Researcher: The target is transcription termination/antitermination protein NusG from a Cloacimonadota bacterium: MSKRWYVIRTYSGHEKKVKDAIEHLLANNNTLKKYFGDILIPSQKTFVIRDGKKLVREKKLFPSYIIIEMEVTPETYNFVLNIPSIMNFLGPNKNPQALSKKEVNRLLGIKEYTEYTKKQERFLIDERVKIIDGAFKDFEGVVNKIDENRGKLSINVTVFGRITPVEVKYEQVESLNK

The starting antibody Fv, numbered sequentially along each chain, is: VH: EVQLVQSGPELKKPGASVKVSCKASGYKFTFYFINWVRQAPGQGLEWMGWIDTSSGKPTYADDFKGRFVFSLDTSVSTAYLQISSLKAEDTAVYYCERIDNPPNWGQGTLVTVSS VL: DIQVTQSPSSLSASVGDRVTITCITSTDIEDMLNWYQQKPGKVPKLLISGADTLQPGVPSRFSGSGSGTDFTLTISSLQPEDVATYYCLQVFDDVYTFGQGTKVEIK

The predicted pose of the binder on its target:
Amino acid sequence: MSKRWYVIRTYSGHEKKVKDAIEHLLANNNTLKKYFGDILIPSQKTFVIRDGKKLVREKKLFPSYIIIEMEVTPETYNFVLNIPSIMNFLGPNKNPQALSKKEVNRLLGIKEYTEYTKKQERFLIDERVKIIDGAFKDFEGVVNKIDENRGKLSINVTVFGRITPVEVKYEQVESLNK
Amino acid sequence: EVQLVQSGPELKKPGASVKVSCKASGYKFTFYFINWVRQAPGQGLEWMGWIDTSSGKPTYADDFKGRFVFSLDTSVSTAYLQISSLKAEDTAVYYCERIDNPPNWGQGTLVTVSS
Amino acid sequence: DIQVTQSPSSLSASVGDRVTITCITSTDIEDMLNWYQQKPGKVPKLLISGADTLQPGVPSRFSGSGSGTDFTLTISSLQPEDVATYYCLQVFDDVYTFGQGTKVEIK
Repeated sequence: MSKRWYVIRTYSGHEKKVKDAIEHLLANNNTLKKYFGDILIPSQKTFVIRDGKKLVREKKLFPSYIIIEMEVTPETYNFVLNIPSIMNFLGPNKNPQALSKKEVNRLLGIKEYTEYTKKQERFLIDERVKIIDGAFKDFEGVVNKIDENRGKLSINVTVFGRITPVEVKYEQVESLNK
Repeated sequence: EVQLVQSGPELKKPGASVKVSCKASGYKFTFYFINWVRQAPGQGLEWMGWIDTSSGKPTYADDFKGRFVFSLDTSVSTAYLQISSLKAEDTAVYYCERIDNPPNWGQGTLVTVSS
Repeated sequence: DIQVTQSPSSLSASVGDRVTITCITSTDIEDMLNWYQQKPGKVPKLLISGADTLQPGVPSRFSGSGSGTDFTLTISSLQPEDVATYYCLQVFDDVYTFGQGTKVEIK
């Protein structure tokens, strides 16, 4: 049976430690090593500039997921399930299911790329801001979430003594910490 | 055999500091985070945060940002929790924990803060 | 941080009763929820990982279900040794959150 690509779940935050543990343990087990290929954490590195400083951001595409090239046997299955911080394989009833050719091609086509925005990074989480356009014009609040893909922010504003999340575009908001 | 062995109980006055140790053995220390969990007397479990044993970078839950500091000494496979400016509400058992399936817990360290 | 609301805070049931405990999360956490049992004076024990995966050595009367925001731990036939406090833990984001706990007692 040839090697296929599988998804394994880890505790959130542990993806790099799991990858490092697998690589270390396989380096010390030549019998099992031949059944394994590449191990990938789906992520994308983005470079942004804020106030003249270059900041590196890494966005996990599938948090808690690790993509592993392997041949599944009783021995390799048990090896993976005994790796530190592994929860399960992704698949029906948490049994290993190989990724389709289409899924593999899409995931292997994902590469690290540099994205330079011509604008500075405008806002940070927890930054104090004022809404300058739209239904909540002149309300002040704190940035709760940033949706870079859609160019939108979630701002926690206080309305009648209650914290209310409001979705706005970058153009509708200005920082109060100039 | 995996073990997390914590330092002994502490009795402190308000305003003091305390440092709890958690010595790990029986596994490769850098393969796991060390989590810290608090349990006040008669109360539930509170996840305080973790420390990355490779980089030393801590992550704290919101309620534990400030007076609580996680640190490491990787040369002796030991994690530390330091609490400054102790308050009576800091009275609790503090656990270190290695999350996995199954997890390993330290035995807990009772910190008592009384005037 | 993700909020986790566990209910009930306590319950009392007879041996052989079916017991259910629920956890509701403030956001969709997929299946990234664990269940723990803590007996008095002991450290917590993992019963169920990933919402529904029973840990080795845990009696089959324990089961977990749910996904998204609503999760349930079930004890199909309560036994005297099940007297404990039960906790859920969300492990979906990098800041984990325990439920408040459910104390289970025998009448």

Modeller: All structures and binding effects here come from computation rather than measurement.

Researcher: What happens with light-chain T53S and V91S?

Modeller: The pair is expected to hurt badly. T53 hydrogen-bonds to target K94, and V91 rests against target Y11. The variant has no reliable docking arrangement, so its contacts cannot be read. The starting design stays the template.

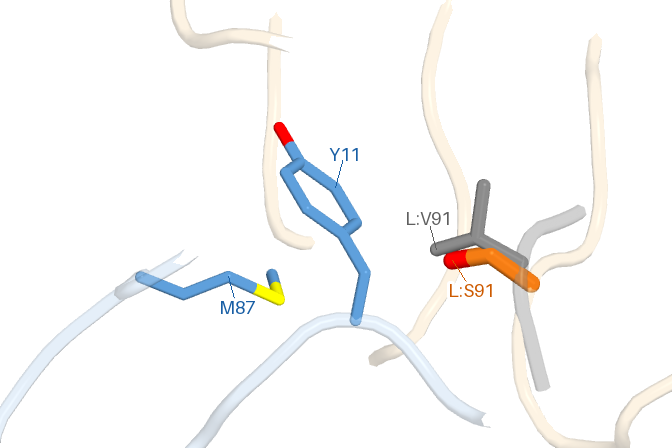
Light-chain V91S near target Y11 and M87, with the old side chain gray, the new one orange and target residues blue. Only one of the repeated predictions is pictured each time, with dashes for its possible hydrogen bonds; the text follows the consensus of the predictions, so the two can differ.

Researcher: And heavy-chain I99F with N101P?

Modeller: These are expected to hurt greatly, leaving the binding position uncertain. Both original CDR-H3 residues touch target Y11, and N101 also hydrogen-bonds to it. Proline cannot supply that side-chain bond, and phenylalanine may crowd the site.

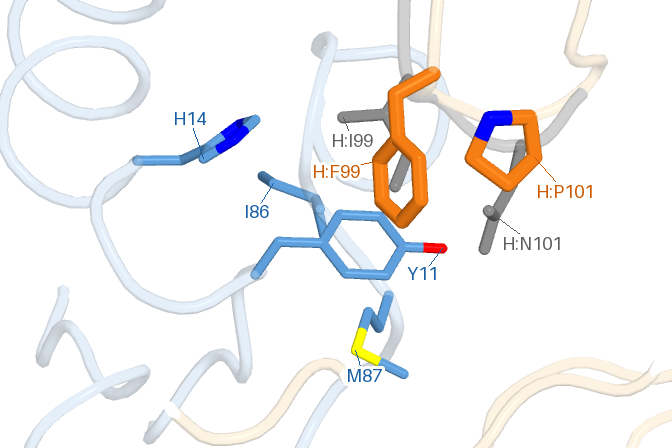
Heavy-chain N101P and I99F with target Y11, H14, I86 and M87.

Researcher: What about heavy-chain I99V with light-chain D52E?

Modeller: That variant is expected to hurt. V99 still meets target Y11 and adds H14 and S85, but E52 merely touches target K94, where D52 forms a salt bridge. Despite some new bonds, heavy-chain D100 and N101 lose theirs to target S85 and Y11, which may explain the decline.

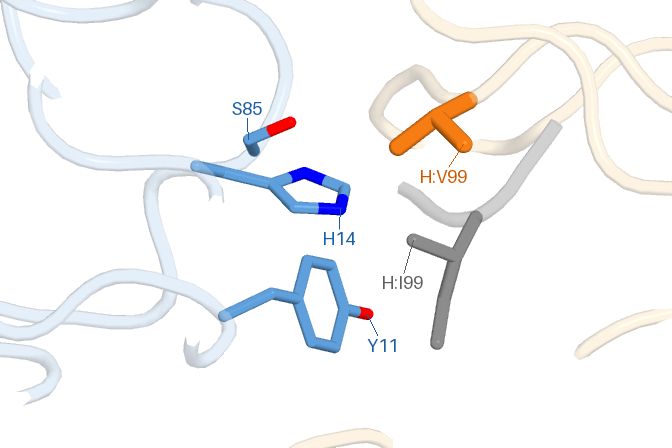
Heavy-chain I99V with target Y11, H14 and S85.

Researcher: How do heavy-chain T30Q and D100S fare?

Modeller: Together they are expected to hurt. Q30 preserves the backbone hydrogen bond to target K17. S100 lies against target P84 but gives up D100's bond to the S85 backbone, perhaps because serine is too short. Contacts with target G13 also fall away.

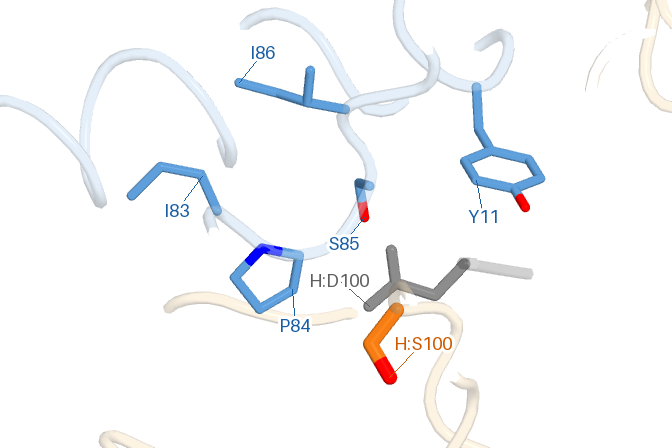
Heavy-chain D100S with target Y11 and I83 through I86.

Researcher: Suppose we combine heavy-chain N101D and light-chain V91R.

Modeller: This is expected to hurt severely, and no dependable complex emerges. Both substitutions put charges where neutral side chains meet target Y11, and burying a charge beside that ring could be costly.

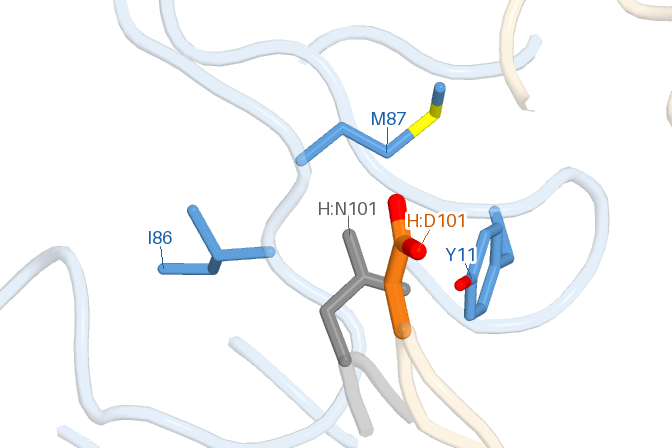
Heavy-chain N101D with target Y11, I86 and M87.

Researcher: What of heavy-chain D100E with light-chain V91A?

Modeller: They are expected to hurt a great deal, with the docking unresolved. Glutamate keeps the charge but may overshoot the target S85 backbone, while alanine offers target Y11 less surface than valine.

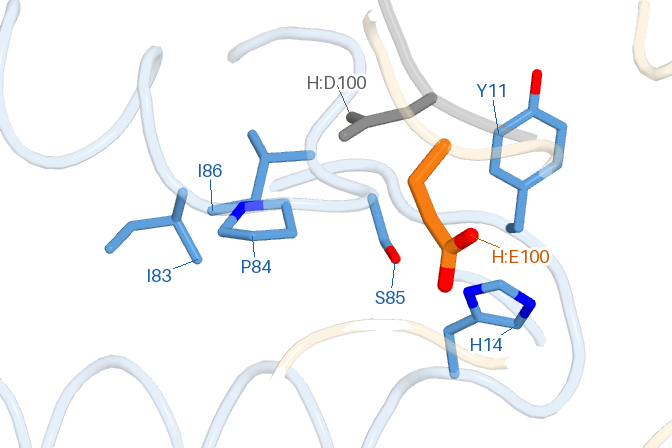
Heavy-chain D100E with target Y11, H14 and I83 through I86.

Researcher: And heavy-chain F31L with light-chain M32F?

Modeller: That combination is expected to hurt sharply. F31 covers target A21, H24 and P84, while M32 fits against target R9 and M87. Losing one ring or replacing flexible methionine with another could spoil the fit, but the variant's placement is too uncertain to tell.

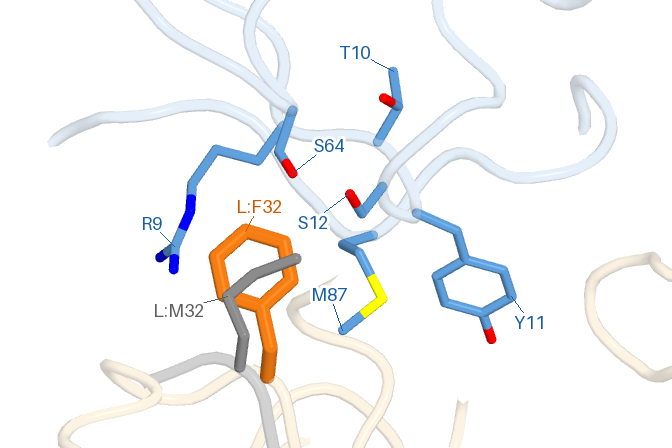
Light-chain M32F with target R9 through S12, S64 and M87.

Researcher: What do light-chain V91L and F92G do?

Modeller: They are expected to help. L91 stays against target Y11 and makes a backbone hydrogen bond to target S12, as F92 did, while G92 only grazes the surface. Light-chain E30 gains a bond to target Y65 and M32 reaches target S64, though light-chain D94 loses its S12 bond. Leucine may fill the space better, or glycine may let CDR-L3 settle. This variant becomes the template.

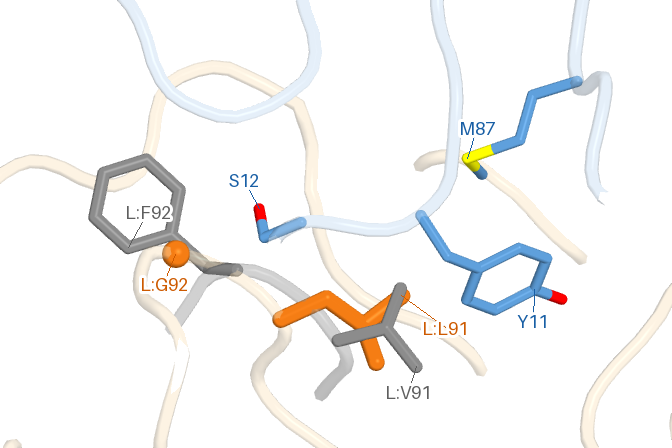
Light-chain V91L and F92G with target Y11, S12 and M87.

Researcher: From there, what about heavy-chain F31S and N101F?

Modeller: The pair is expected to hurt heavily, and the antibody finds no convincing position. Serine removes the ring covering target A21, H24 and P84, and phenylalanine cannot reproduce N101's hydrogen bond to target Y11.

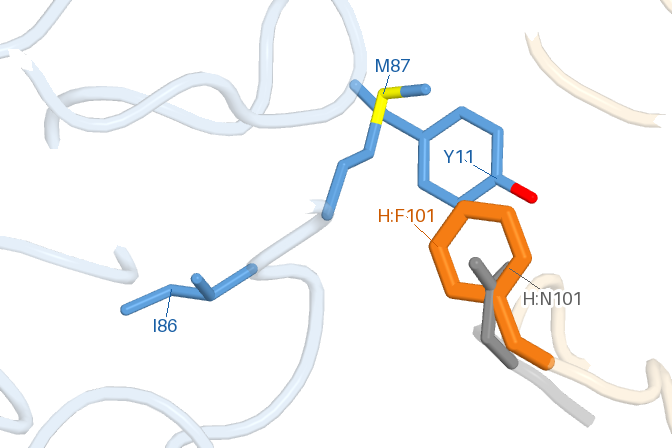
Heavy-chain N101F with target Y11, I86 and M87.

Researcher: How about heavy-chain T30Y and D52W?

Modeller: These are expected to hurt substantially. Y30 loses the backbone bond to target K17. W52 leans on target K16 and K17 but cannot form aspartate's salt bridge, and heavy-chain T53 lets go of K17 too. That lysine seems to need polar partners more than bulk.

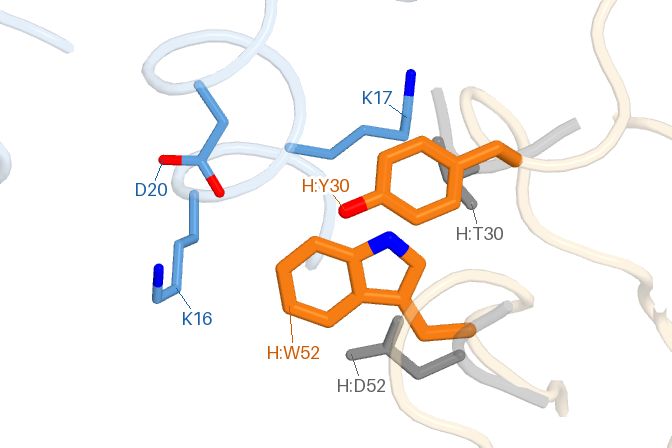
Heavy-chain D52W and T30Y with target K16, K17 and D20.

Researcher: And light-chain D28E with Y96N?

Modeller: This variant is expected to hurt a lot. Position 28 makes no lasting contact either way. Y96 touches target S12 and hydrogen-bonds to its backbone, while the shorter N96 does neither, making it the likelier cause. Contacts shift elsewhere too, including the loss of heavy-chain D100's bond to target S85.

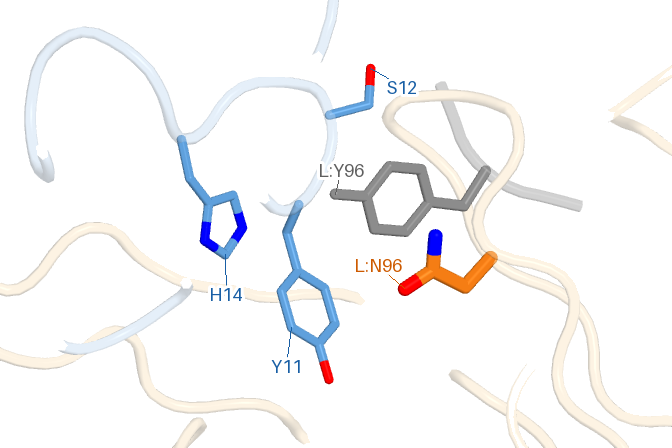
Light-chain Y96N with target Y11, S12 and H14.

Researcher: What happens with heavy-chain F31W and light-chain G50P?

Modeller: Together they are expected to help. The larger W31 ring retains target A21, H24 and P84 and extends to L25. P50 sits against target M87, which glycine only brushed. Target Y11 gains a backbone bond from heavy-chain D100 and contact with light-chain Y96, although T53 in each chain loses its hydrogen bond. Fuller nonpolar contact plausibly outweighs those losses, but the credit cannot be divided. This is the new template.

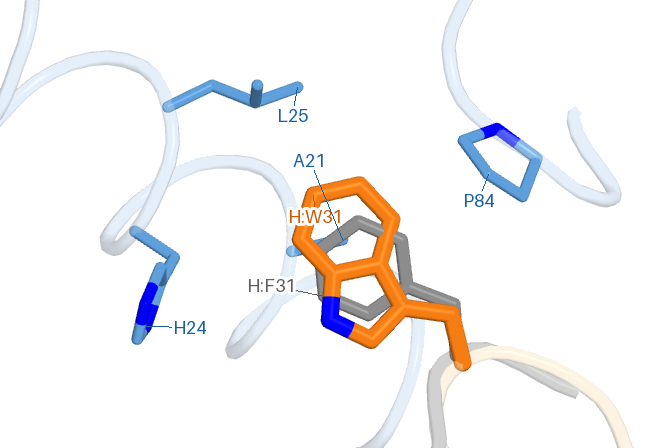
Heavy-chain F31W with target A21, H24, L25 and P84.

Researcher: What about heavy-chain D100G with light-chain T53N?

Modeller: They are expected to hurt markedly. N53 makes fuller contact with target K94, but G100 loses D100's bonds to target Y11 and S85 and only skims P84. Heavy-chain N101 also leaves Y11, suggesting that aspartate helps hold CDR-H3 in place.

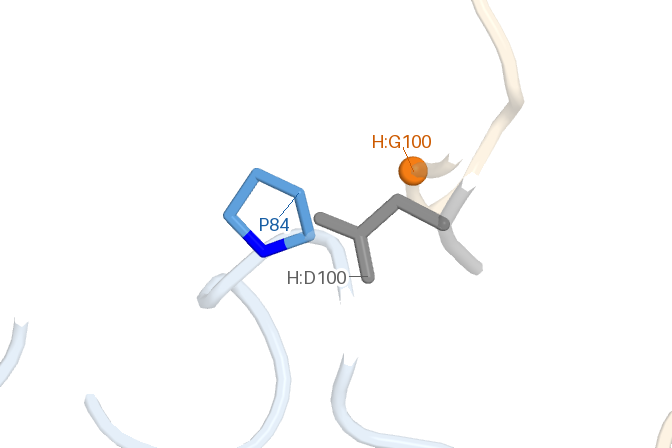
Heavy-chain D100G near target P84, with the old binder overlaid on the new pose.

Researcher: And heavy-chain S54R with light-chain N34L?

Modeller: That pairing is expected to hurt. R54 trades serine's hydrogen bond to target K17 for glancing contact with K17 and D20. L34 touches target Y11 but cannot hydrogen-bond as asparagine does, and heavy-chain N101 loses its Y11 bond as well.

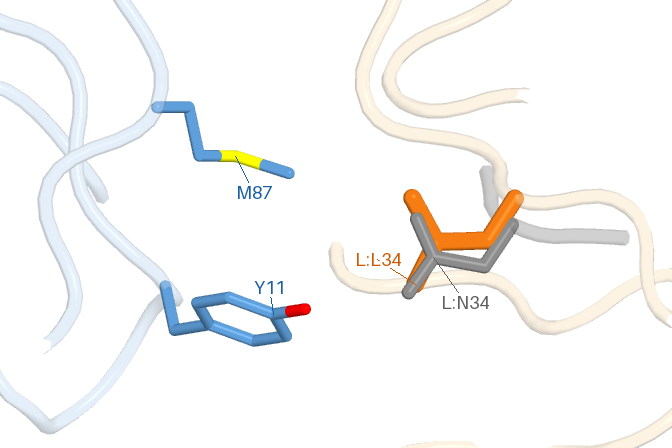
Light-chain N34L with target Y11 and M87.

Researcher: What if heavy-chain S54R comes with light-chain N34G?

Modeller: Then it is expected to hurt much more, even though R54 now forms a salt bridge with target D20. G34 has no stable contact, and heavy-chain D100 loses target S85. Only position 34 differs from the previous variant, suggesting that leucine's contact with target Y11 partly compensates for the missing asparagine.

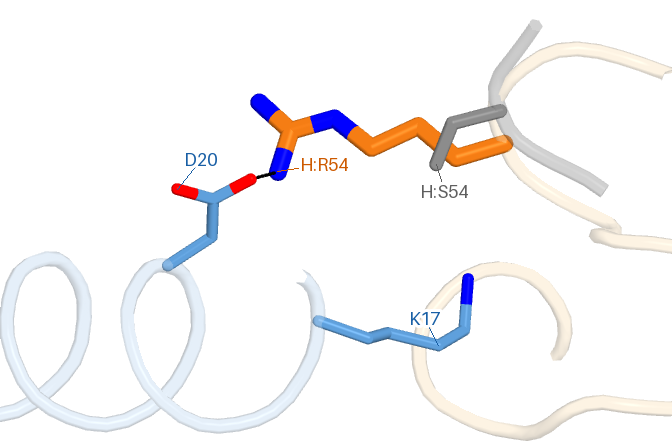
Heavy-chain S54R with target K17 and D20.

Researcher: How do heavy-chain S54A and D100L fare?

Modeller: Both together are expected to hurt severely, with no trustworthy binding geometry. Alanine lacks the hydroxyl that bonds to target K17, and leucine lacks the carboxylate that bonds to the target S85 backbone. The template stands.

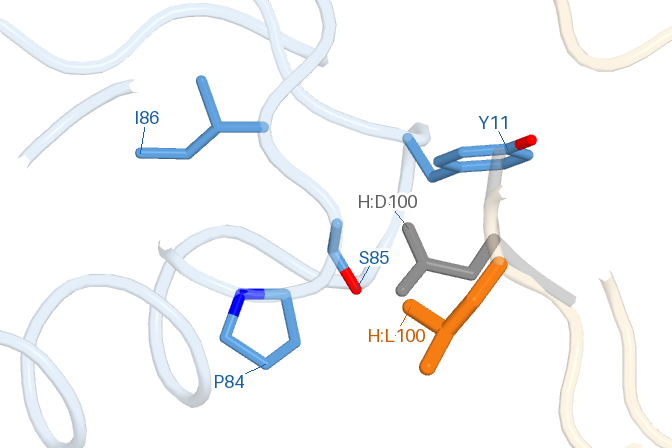
Heavy-chain D100L with target Y11, P84, S85 and I86.

Researcher: Which design comes out best overall?

Modeller: The one carrying heavy-chain F31W and light-chain G50P, V91L and F92G. It is predicted to bind far better than the start, with moderate confidence in its interface: VH: EVQLVQSGPELKKPGASVKVSCKASGYKFTWYFINWVRQAPGQGLEWMGWIDTSSGKPTYADDFKGRFVFSLDTSVSTAYLQISSLKAEDTAVYYCERIDNPPNWGQGTLVTVSS VL: DIQVTQSPSSLSASVGDRVTITCITSTDIEDMLNWYQQKPGKVPKLLISPADTLQPGVPSRFSGSGSGTDFTLTISSLQPEDVATYYCLQLGDDVYTFGQGTKVEIK

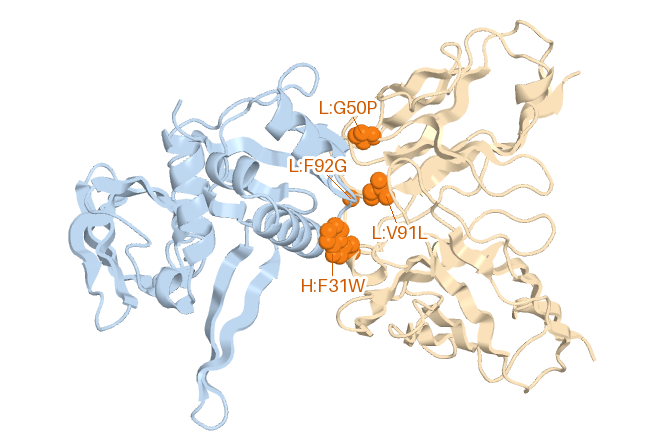
The final complex, with the target pale blue, the binder pale orange and side chains that differ from the start as orange spheres.

Researcher: What does this target want from a binder?

Modeller: The predictions favor surrounding target Y11 with nonpolar side chains at heavy-chain 99 and light-chain 91, plus hydrogen-bonding asparagines at heavy-chain 101 and light-chain 34. Nearby, they favor heavy-chain D100 for the target S85 backbone and light-chain Y96 for S12.

Target K17 suits small polar partners such as heavy-chain D52 and S54, while acidic light-chain E30 and D31 complement target R9. The best design also covers target A21, H24, L25 and P84 with tryptophan at heavy-chain 31, and meets target M87 with light-chain P50, alongside a glycine at light-chain 92.

The predictions discourage new charges beside target Y11, smaller residues at light-chain 91 or heavy-chain 31, and trading these polar contacts for bulk. Every variant replacing heavy-chain D100 or N101 fares worse. Because the substitutions come in pairs, most of these individual preferences remain inferences.